Changing a minibinder against a DUF1492 domain-containing protein

Target, a DUF1492 domain-containing protein: MNAITSRRNSIGRLDTSNDRRSKLAAARTVEKARAGIDIITSAPPARGSTVIAAREQYLQVLRLRVKYPDDSLTQLAERMGVTKNAYWSLLRRALLHANKIRLKDGR

Starting binder: SIDYFEKDGQYYLQFGDNYYALPDSFIKEFNFDEKAAELASRILKSGNASAAIERNVPESLKDEIEDTRDLLLENGLADPKAVDALIAIIFELD

Predicted starting complex, target first:
């Protein structure tokens, strides 16, 4: 089937636009991570070793995003010693955690 | 027919003569299957995913949807329409 081969140029032409969209999305994620760190660190820490460990892991992933704003998800994952998919999932959950705290506080 | 396939380690949604590359990590992370691909194809054909998202989502979920949209774009998903279709699937909109 040659349909994918002939469509490859169409997909390739979108690469520059996709790179720009990806970089803009990363920049927005960096700012959300910065706000998320403030929200999580300002909230009272919950008791329990499991809850404390999750909170620290969320802060670790958010701080890496902010510290290396130009890094790809692969590079951030390497810094943390996890797979890209694991880093992506932790980052998403960390942002969700911050959003839940923010909405509870009325922010 | 199935509008989702893999070729040479790359996953695609097909809509007519157009192909939308999917990030490898999204397929594995969200257990994307044939039913999800069929739903995504219908959403892409309708062209209404963005409107459905805006009409029917609680305020608290809008932040999560926006965050997930940005994370999908950062993960390399190429086309905003494909991203919106996947958002509709993940959050069970429509």
């Amino acid at each position: 089937m040659n349909a994918i081969t002939s469509r490859r140029n169409s997909i390739g032409r979108l690469d520059t636009s996709n790179d720009r969209r990806s970089k803009l999305a990363a920049a927005r994620t960096v700012e959300k991570a910065r706000a998320g760190i403030d929200i999580i660190t300002s909230a009272p820490p919950a008791r329990g070793s499991t809850v404390i460990a999750a909170r620290e892991q969320y802060l670790q992933v958010l701080r890496l995003r902010v510290k290396y704003p130009d890094d790809s998800l692969t590079q951030l994952a390497e810094r943390m010693g996890v797979t890209k998919n694991a880093y992506w999932s932790l980052l998403r959950r960390a942002l969700l955690h911050a959003n839940k705290i923010r909405l509870k506080d009325g922010r | 027919s199935i509008d989702y396939f893999e070729k040479d380690g790359q996953y695609y949604l097909q809509f007519g003569d157009n192909y939308y590359a999917l990030p490898d990590s999204f397929i594995k992370e969200f257990n994307f299957d044939e039913k999800a691909a069929e739903l995504a194809s219908r959403i892409l054909k309708s062209g209404n995913a963005s409107a459905a998202i805006e009409r029917n989502v609680p305020e608290s979920l809008k932040d999560e949807i926006e965050d997930t949209r940005d994370l999908l774009l950062e993960n390399g998903l190429a086309d905003p329409k494909a991203v919106d279709a996947l958002i509709a699937i993940i959050f069970e909109l429509d």

Every structure and binding outcome described here came from computation, not from experiment.

Candidate 1. A78E put an acid at a binder loop position where alanine had rested against target N18 and made a backbone hydrogen bond to target R21. The change was predicted to be neutral for binding, so the starting design remained the baseline. Glutamate kept only the N18 contact, and binder S25, E29 and F30 lost contacts too, at no evident cost.

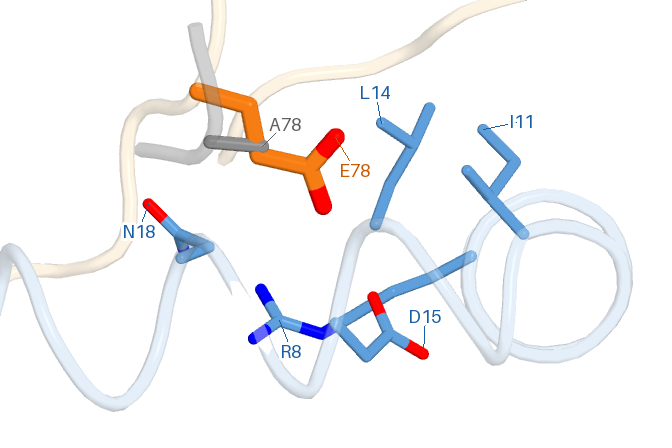
A78E, with the old side chain in gray, the new one in orange, and target R8, I11, L14, D15 and N18 in blue. In every panel, a dashed line is a polar contact in that particular model; some don't hold up in repeat predictions, and the text doesn't count them.

Candidate 2. E74K reversed a charge in binder helix 4. The glutamate had formed a salt bridge with target R65, touched target A26 and L73, and made a backbone hydrogen bond to target S22. Predicted affinity was lower than the baseline's. No reliable bound arrangement emerged, but lysine would plausibly be repelled by R65.

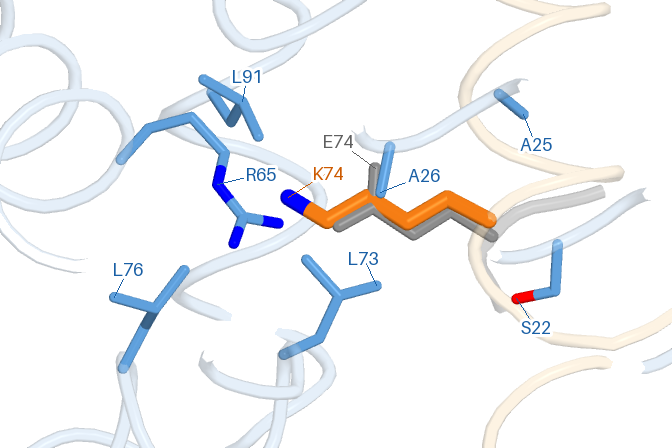
E74K laid onto the earlier design's pose, near target S22, A26, R65 and L73.

Candidate 3. L71F was combined with E74K. Binder L71, also in helix 4, had nestled against target W88, L91 and R92, with a backbone hydrogen bond to W88. The pair was expected to weaken binding greatly, and the binder could not be placed with confidence. Since E74K alone had cost less, the bulky ring probably added a problem of fit.

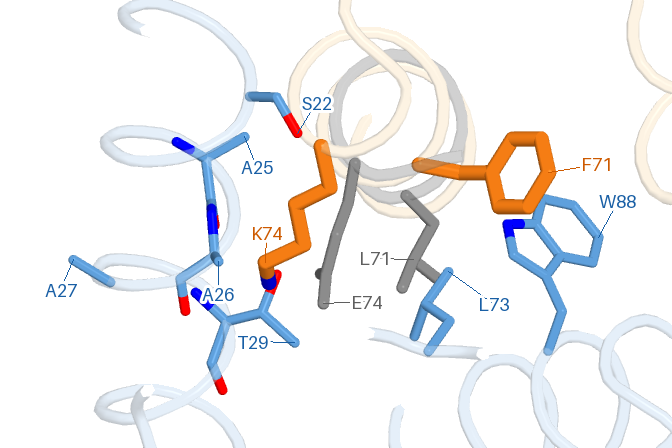
L71F and E74K laid onto the earlier design's pose, near target A25, A26, T29, L73 and W88.

Candidate 4. D63Q and L73Y both altered helix 4. Binder D63 had paired with target R102, while binder L73 had touched target A25 and made a backbone hydrogen bond to target S22. Computationally, this variant bound more favorably, and it became the baseline. Q63 gave up the salt bridge and lay against target N99, while Y73 kept the leucine's contacts and added target R21. An aromatic ring against arginine may have helped, but neither change was tested alone.

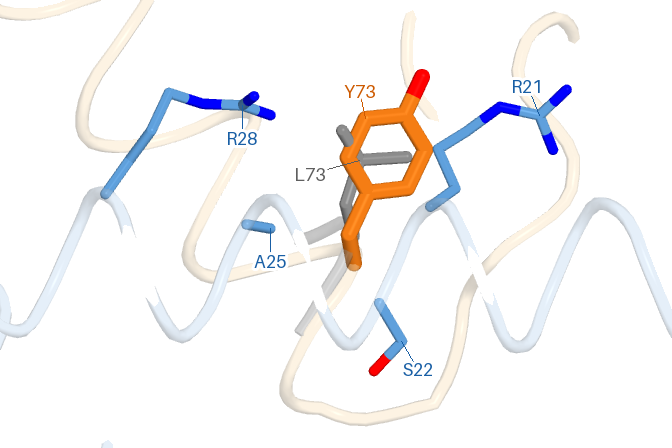
L73Y beside target R21, S22, A25 and R28.

Candidate 5. E74L removed the binder acid that now touched target A25, A26 and L73, hydrogen-bonded to T29 and paired with R65. The variant was predicted to perform on par with the baseline and was not kept. Leucine lay against target A25, A26, T29 and L73, so nonpolar packing may have made up for the lost polar bonds. This suggested that lysine's trouble had come mainly from its positive charge.

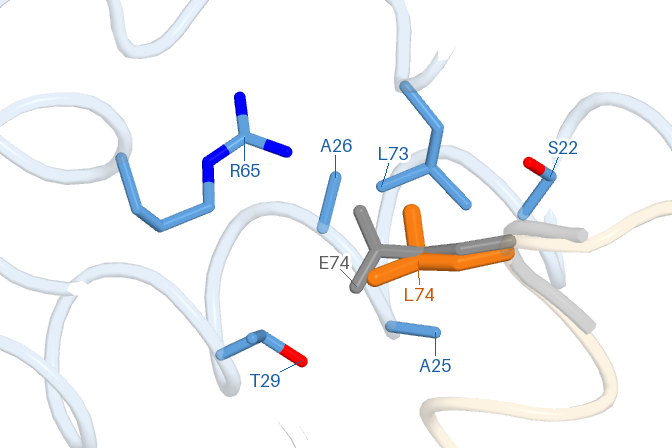
E74L among target A25, A26, T29, R65 and L73.

Candidate 6. E64L replaced a helix 4 glutamate that had formed a salt bridge with target R92 and touched target L96. The change was predicted to hurt binding. Leucine kept L96 and reached target N99, but lost the charge pairing. An acid probably suited this arginine-rich stretch better than a nonpolar group did.

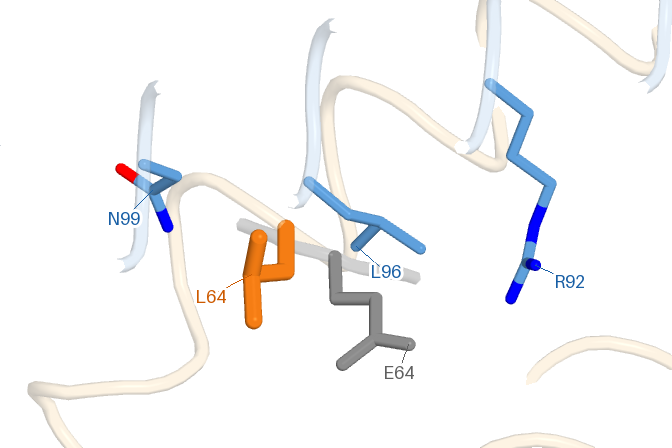
E64L beside target R92, L96 and N99.

Candidate 7. L71M exchanged the binder leucine lying against target W88, L91 and R92 for a longer, unbranched side chain. Modelled affinity fell below the baseline's, and the binding geometry was uncertain. Because methionine is also hydrophobic, the site seemed to depend on leucine's shape.

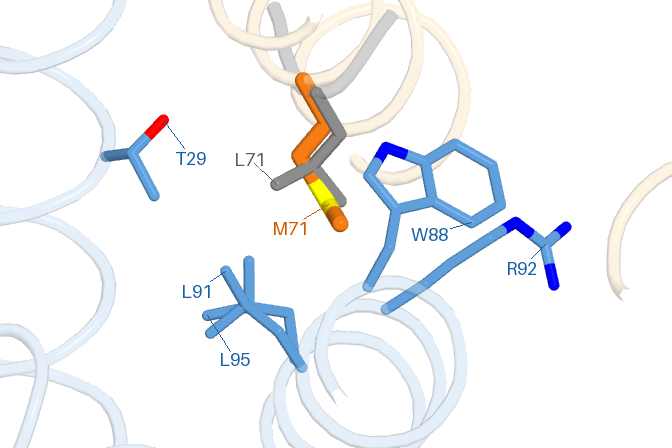
L71M among target T29, W88, L91, R92 and L95.

Candidate 8. D79N removed the charge from a binder loop residue that had no lasting contact with the target. It was expected to leave binding as it was, and the baseline stood. Asparagine found no partner either, which probably explained the indifference.

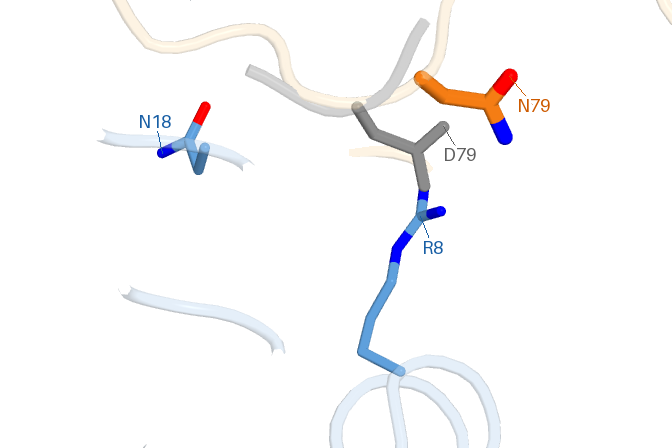
D79N with target R8 and N18.

Candidate 9. L71K put a positive charge where the binder's leucine had met target W88, L91 and R92. Computationally, this binder bound far less favorably than the baseline. No dependable complex was obtained, but burying a charge among nonpolar groups and next to an arginine would likely be costly.

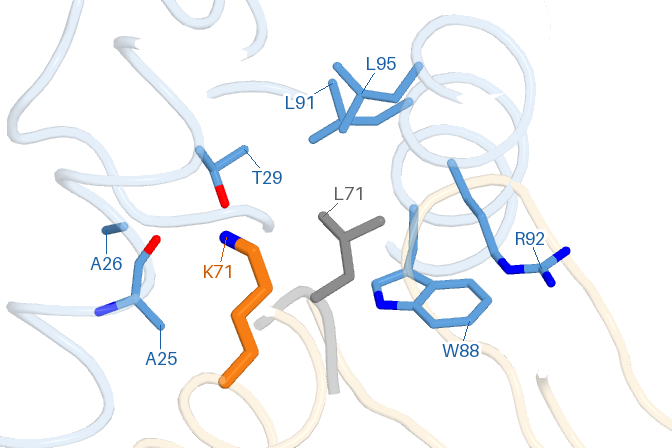
L71K laid onto the earlier design's pose, near target T29, W88, L91, R92 and L95.

Candidate 10. D24L replaced an aspartate in binder helix 1 that had only grazed target N85. In the prediction, the variant performed about as well as the baseline and was set aside. Leucine made no persistent contact, so its hydrophobic surface apparently went unused.

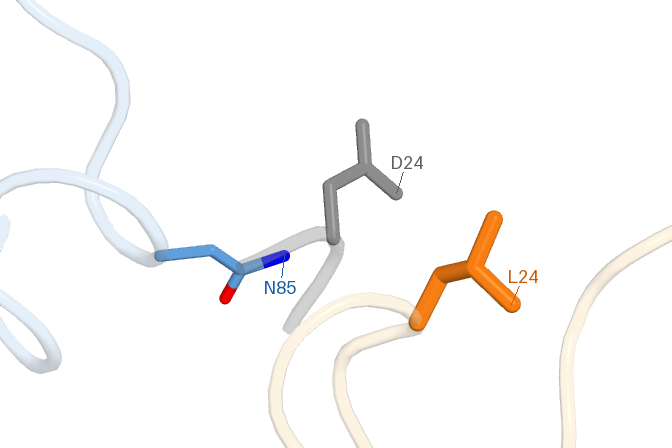
D24L with target N85.

Candidate 11. T68L replaced a helix 4 threonine that had hydrogen-bonded to target R92. The change was predicted to help binding and was carried forward. Leucine settled against target W88, as did binder P23, and binder L71 reached target L95. The added hydrophobic packing probably outweighed the loss of the threonine's bond and of the contacts from binder S25 to target N85 and binder E74 to target T29.

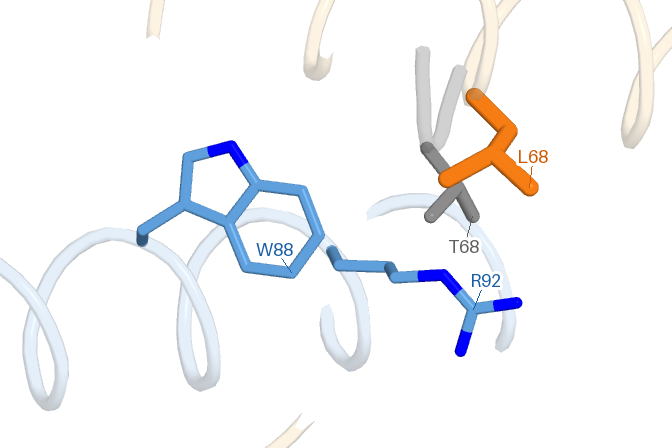
T68L beside target W88 and R92.

Candidate 12. Q14K and L71I were made together. Binder Q14, in strand 2, had no regular target partner, whereas binder L71 touched target W88, L91, R92 and L95. Predicted affinity was far lower than the baseline's, with no trustworthy placement of the binder. Earlier results at position 71 cast suspicion on isoleucine, which branches closer to the backbone, although a role for Q14K could not be excluded.

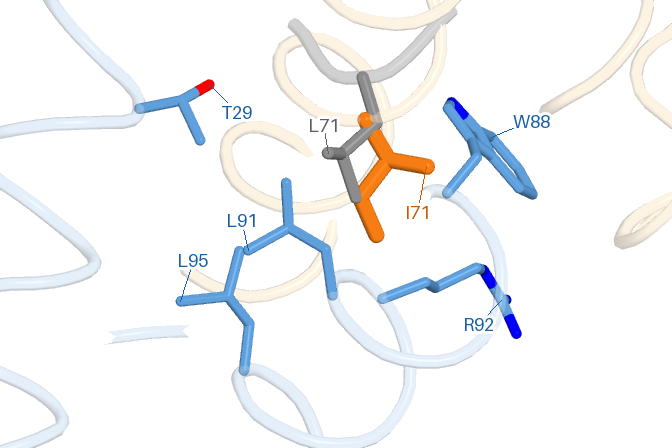
L71I laid onto the earlier design's pose, near target W88, L91, R92 and L95.

Candidate 13. L68V shortened the binder side chain that lay against target W88. It was expected to weaken binding, so leucine stayed. Valine touched target R92 instead, while binder F26 lost target W88 and binder L71 lost target L95. Valine was probably too short to cover the tryptophan, and new hydrogen bonds from binder E74 and G76 did not appear to compensate.

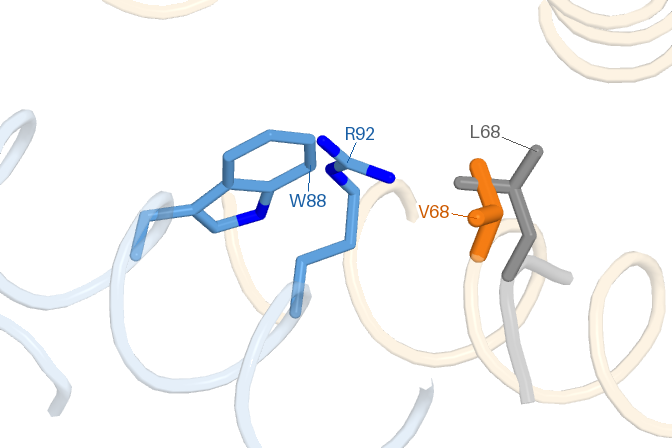
L68V beside target W88 and R92.

Candidate 14. P80E replaced a proline in binder helix 5 that had leaned on target R21. Computationally, the variant bound comparably to the baseline and was not adopted. Glutamate only brushed R21, a reminder that opposite charges placed near each other need not form a salt bridge.

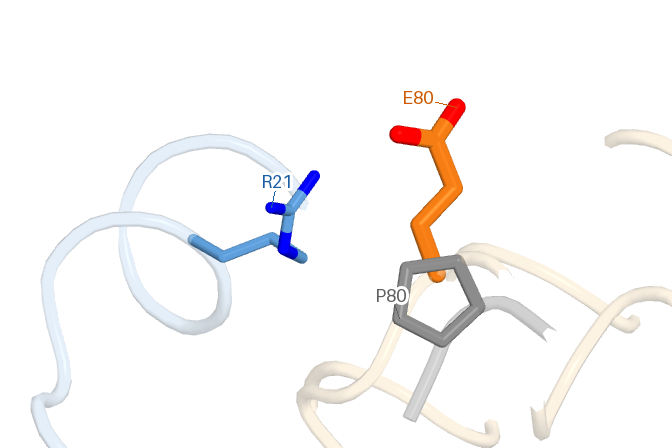
P80E beside target R21.

Candidate 15. A78N put an amide on the binder loop where alanine, in this baseline, touched only target N18. Its predicted performance matched the baseline's, and alanine stayed. Asparagine shifted to target R21, with packing and a backbone hydrogen bond, while binder E64 lost its salt bridge to target R92. Gains and losses may have cancelled.

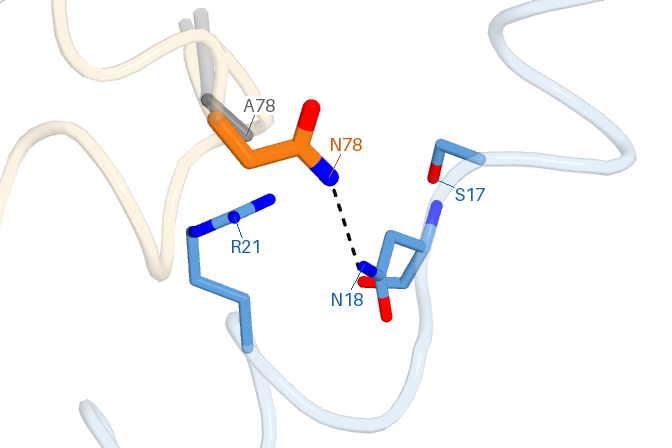
A78N beside target S17, N18 and R21.

Candidate 16. A78S added a hydroxyl to the same binder alanine beside target N18. The change was computed to be neutral for binding and was not kept. Serine touched and hydrogen-bonded to both target N18 and R21, while binder L71 lost target L95. Polar bonds on a loop may have gained little over bonds to water.

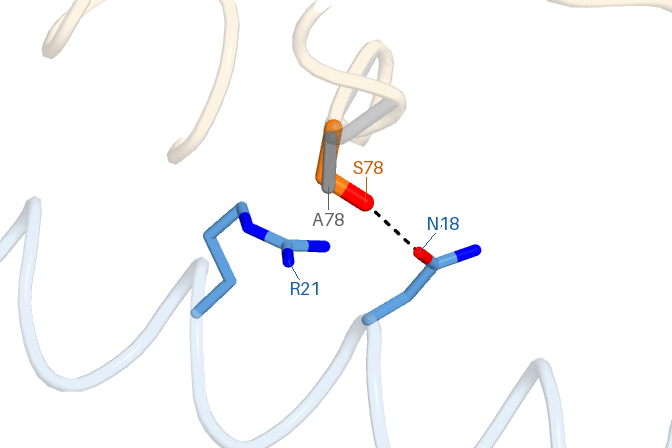
A78S beside target N18 and R21.

Candidate 17. L68F put an aromatic ring in place of the binder leucine touching target W88. Predicted affinity was similar to the baseline's, so leucine remained. Phenylalanine met both W88 and target R92. Reaching the tryptophan seemed to be what mattered, with further bulk adding little.

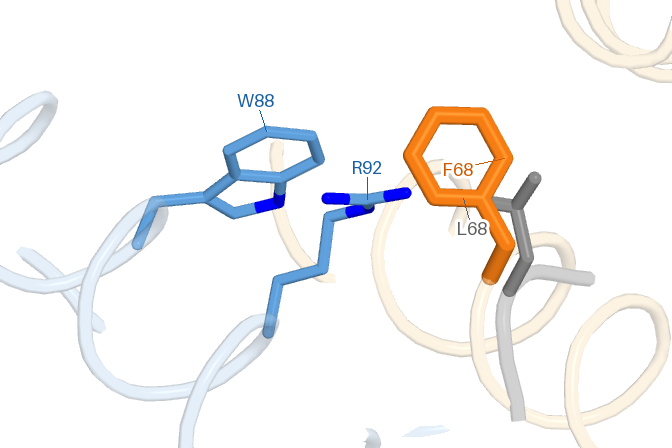
L68F beside target W88 and R92.

Candidate 18. N75W enlarged a helix 4 residue that had touched target L73 and W88. It was expected to improve binding, and it joined the baseline. Tryptophan spread across target K84, N85 and W88 and made a backbone hydrogen bond to K84. Its broad ring probably covered this patch more fully, and the gain came even though binder E64 lost its salt bridge to target R92.

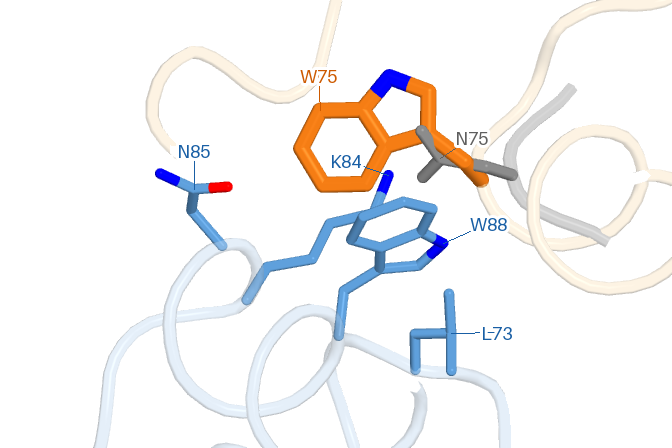
N75W among target L73, K84, N85 and W88.

Candidate 19. L77I changed the branching of a binder loop residue with no sustained target contact. The variant was predicted to perform better than the baseline and replaced it. Isoleucine made no lasting contact either, but binder W75 gained target L73 and binder S25 gained target W88. A subtle shift of the loop was a possible cause, though the contacts gave no direct explanation.

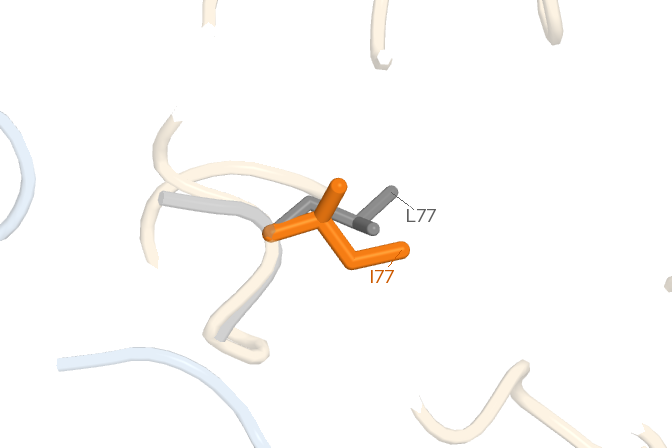
L77I, with no target residue close enough to be drawn.

The best design was candidate 19, which carried D63Q, T68L, L73Y, N75W and L77I. It was predicted to bind far better than the starting design, and its interface was modelled with confidence.

Final binder: SIDYFEKDGQYYLQFGDNYYALPDSFIKEFNFDEKAAELASRILKSGNASAAIERNVPESLKQEIEDLRDLLYEWGIADPKAVDALIAIIFELD

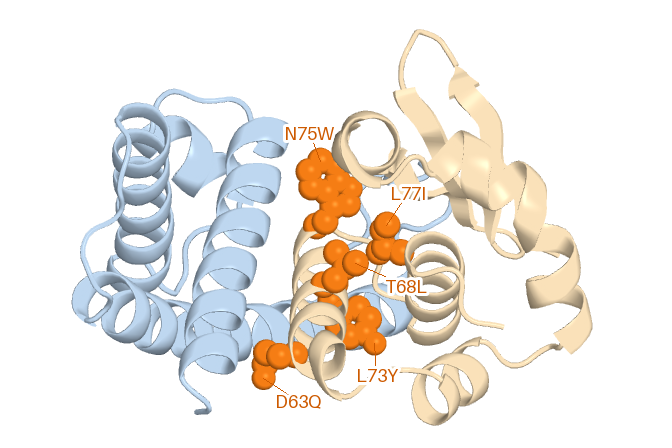
The whole final complex, with the target in pale blue, the binder in pale orange, and the side chains that differ from the start as orange spheres.

For this target, the predictions favored a binder whose helix 4 surrounded target W88 with hydrophobic side chains. Leucine was preferred at binder position 71, where it also met target L91, R92 and L95. Position 68 called for enough length to reach W88, as leucine and phenylalanine had, and position 75 did well with a broad tryptophan ring. Binder P23, S25, F30 and L72 completed this cluster, and isoleucine at 77 appeared to help indirectly.

Around that core, the favored design met a basic target surface with acids. Binder E29 paired with target R92, D67 with target K32, and D70 with target R28 and K32, although these positions were never varied. Glutamate was preferred to leucine at binder position 64, even though its salt bridge did not survive in the final design, while either residue served at 74. Binder Y73, against target R21, and Q63, against target N99, were favored as a pair.

Changes at binder positions 24, 78, 79 and 80 made little predicted difference. The predictions argued against a positive charge at 71 or 74, a short side chain at 68, and even a conservative replacement of the leucine at 71.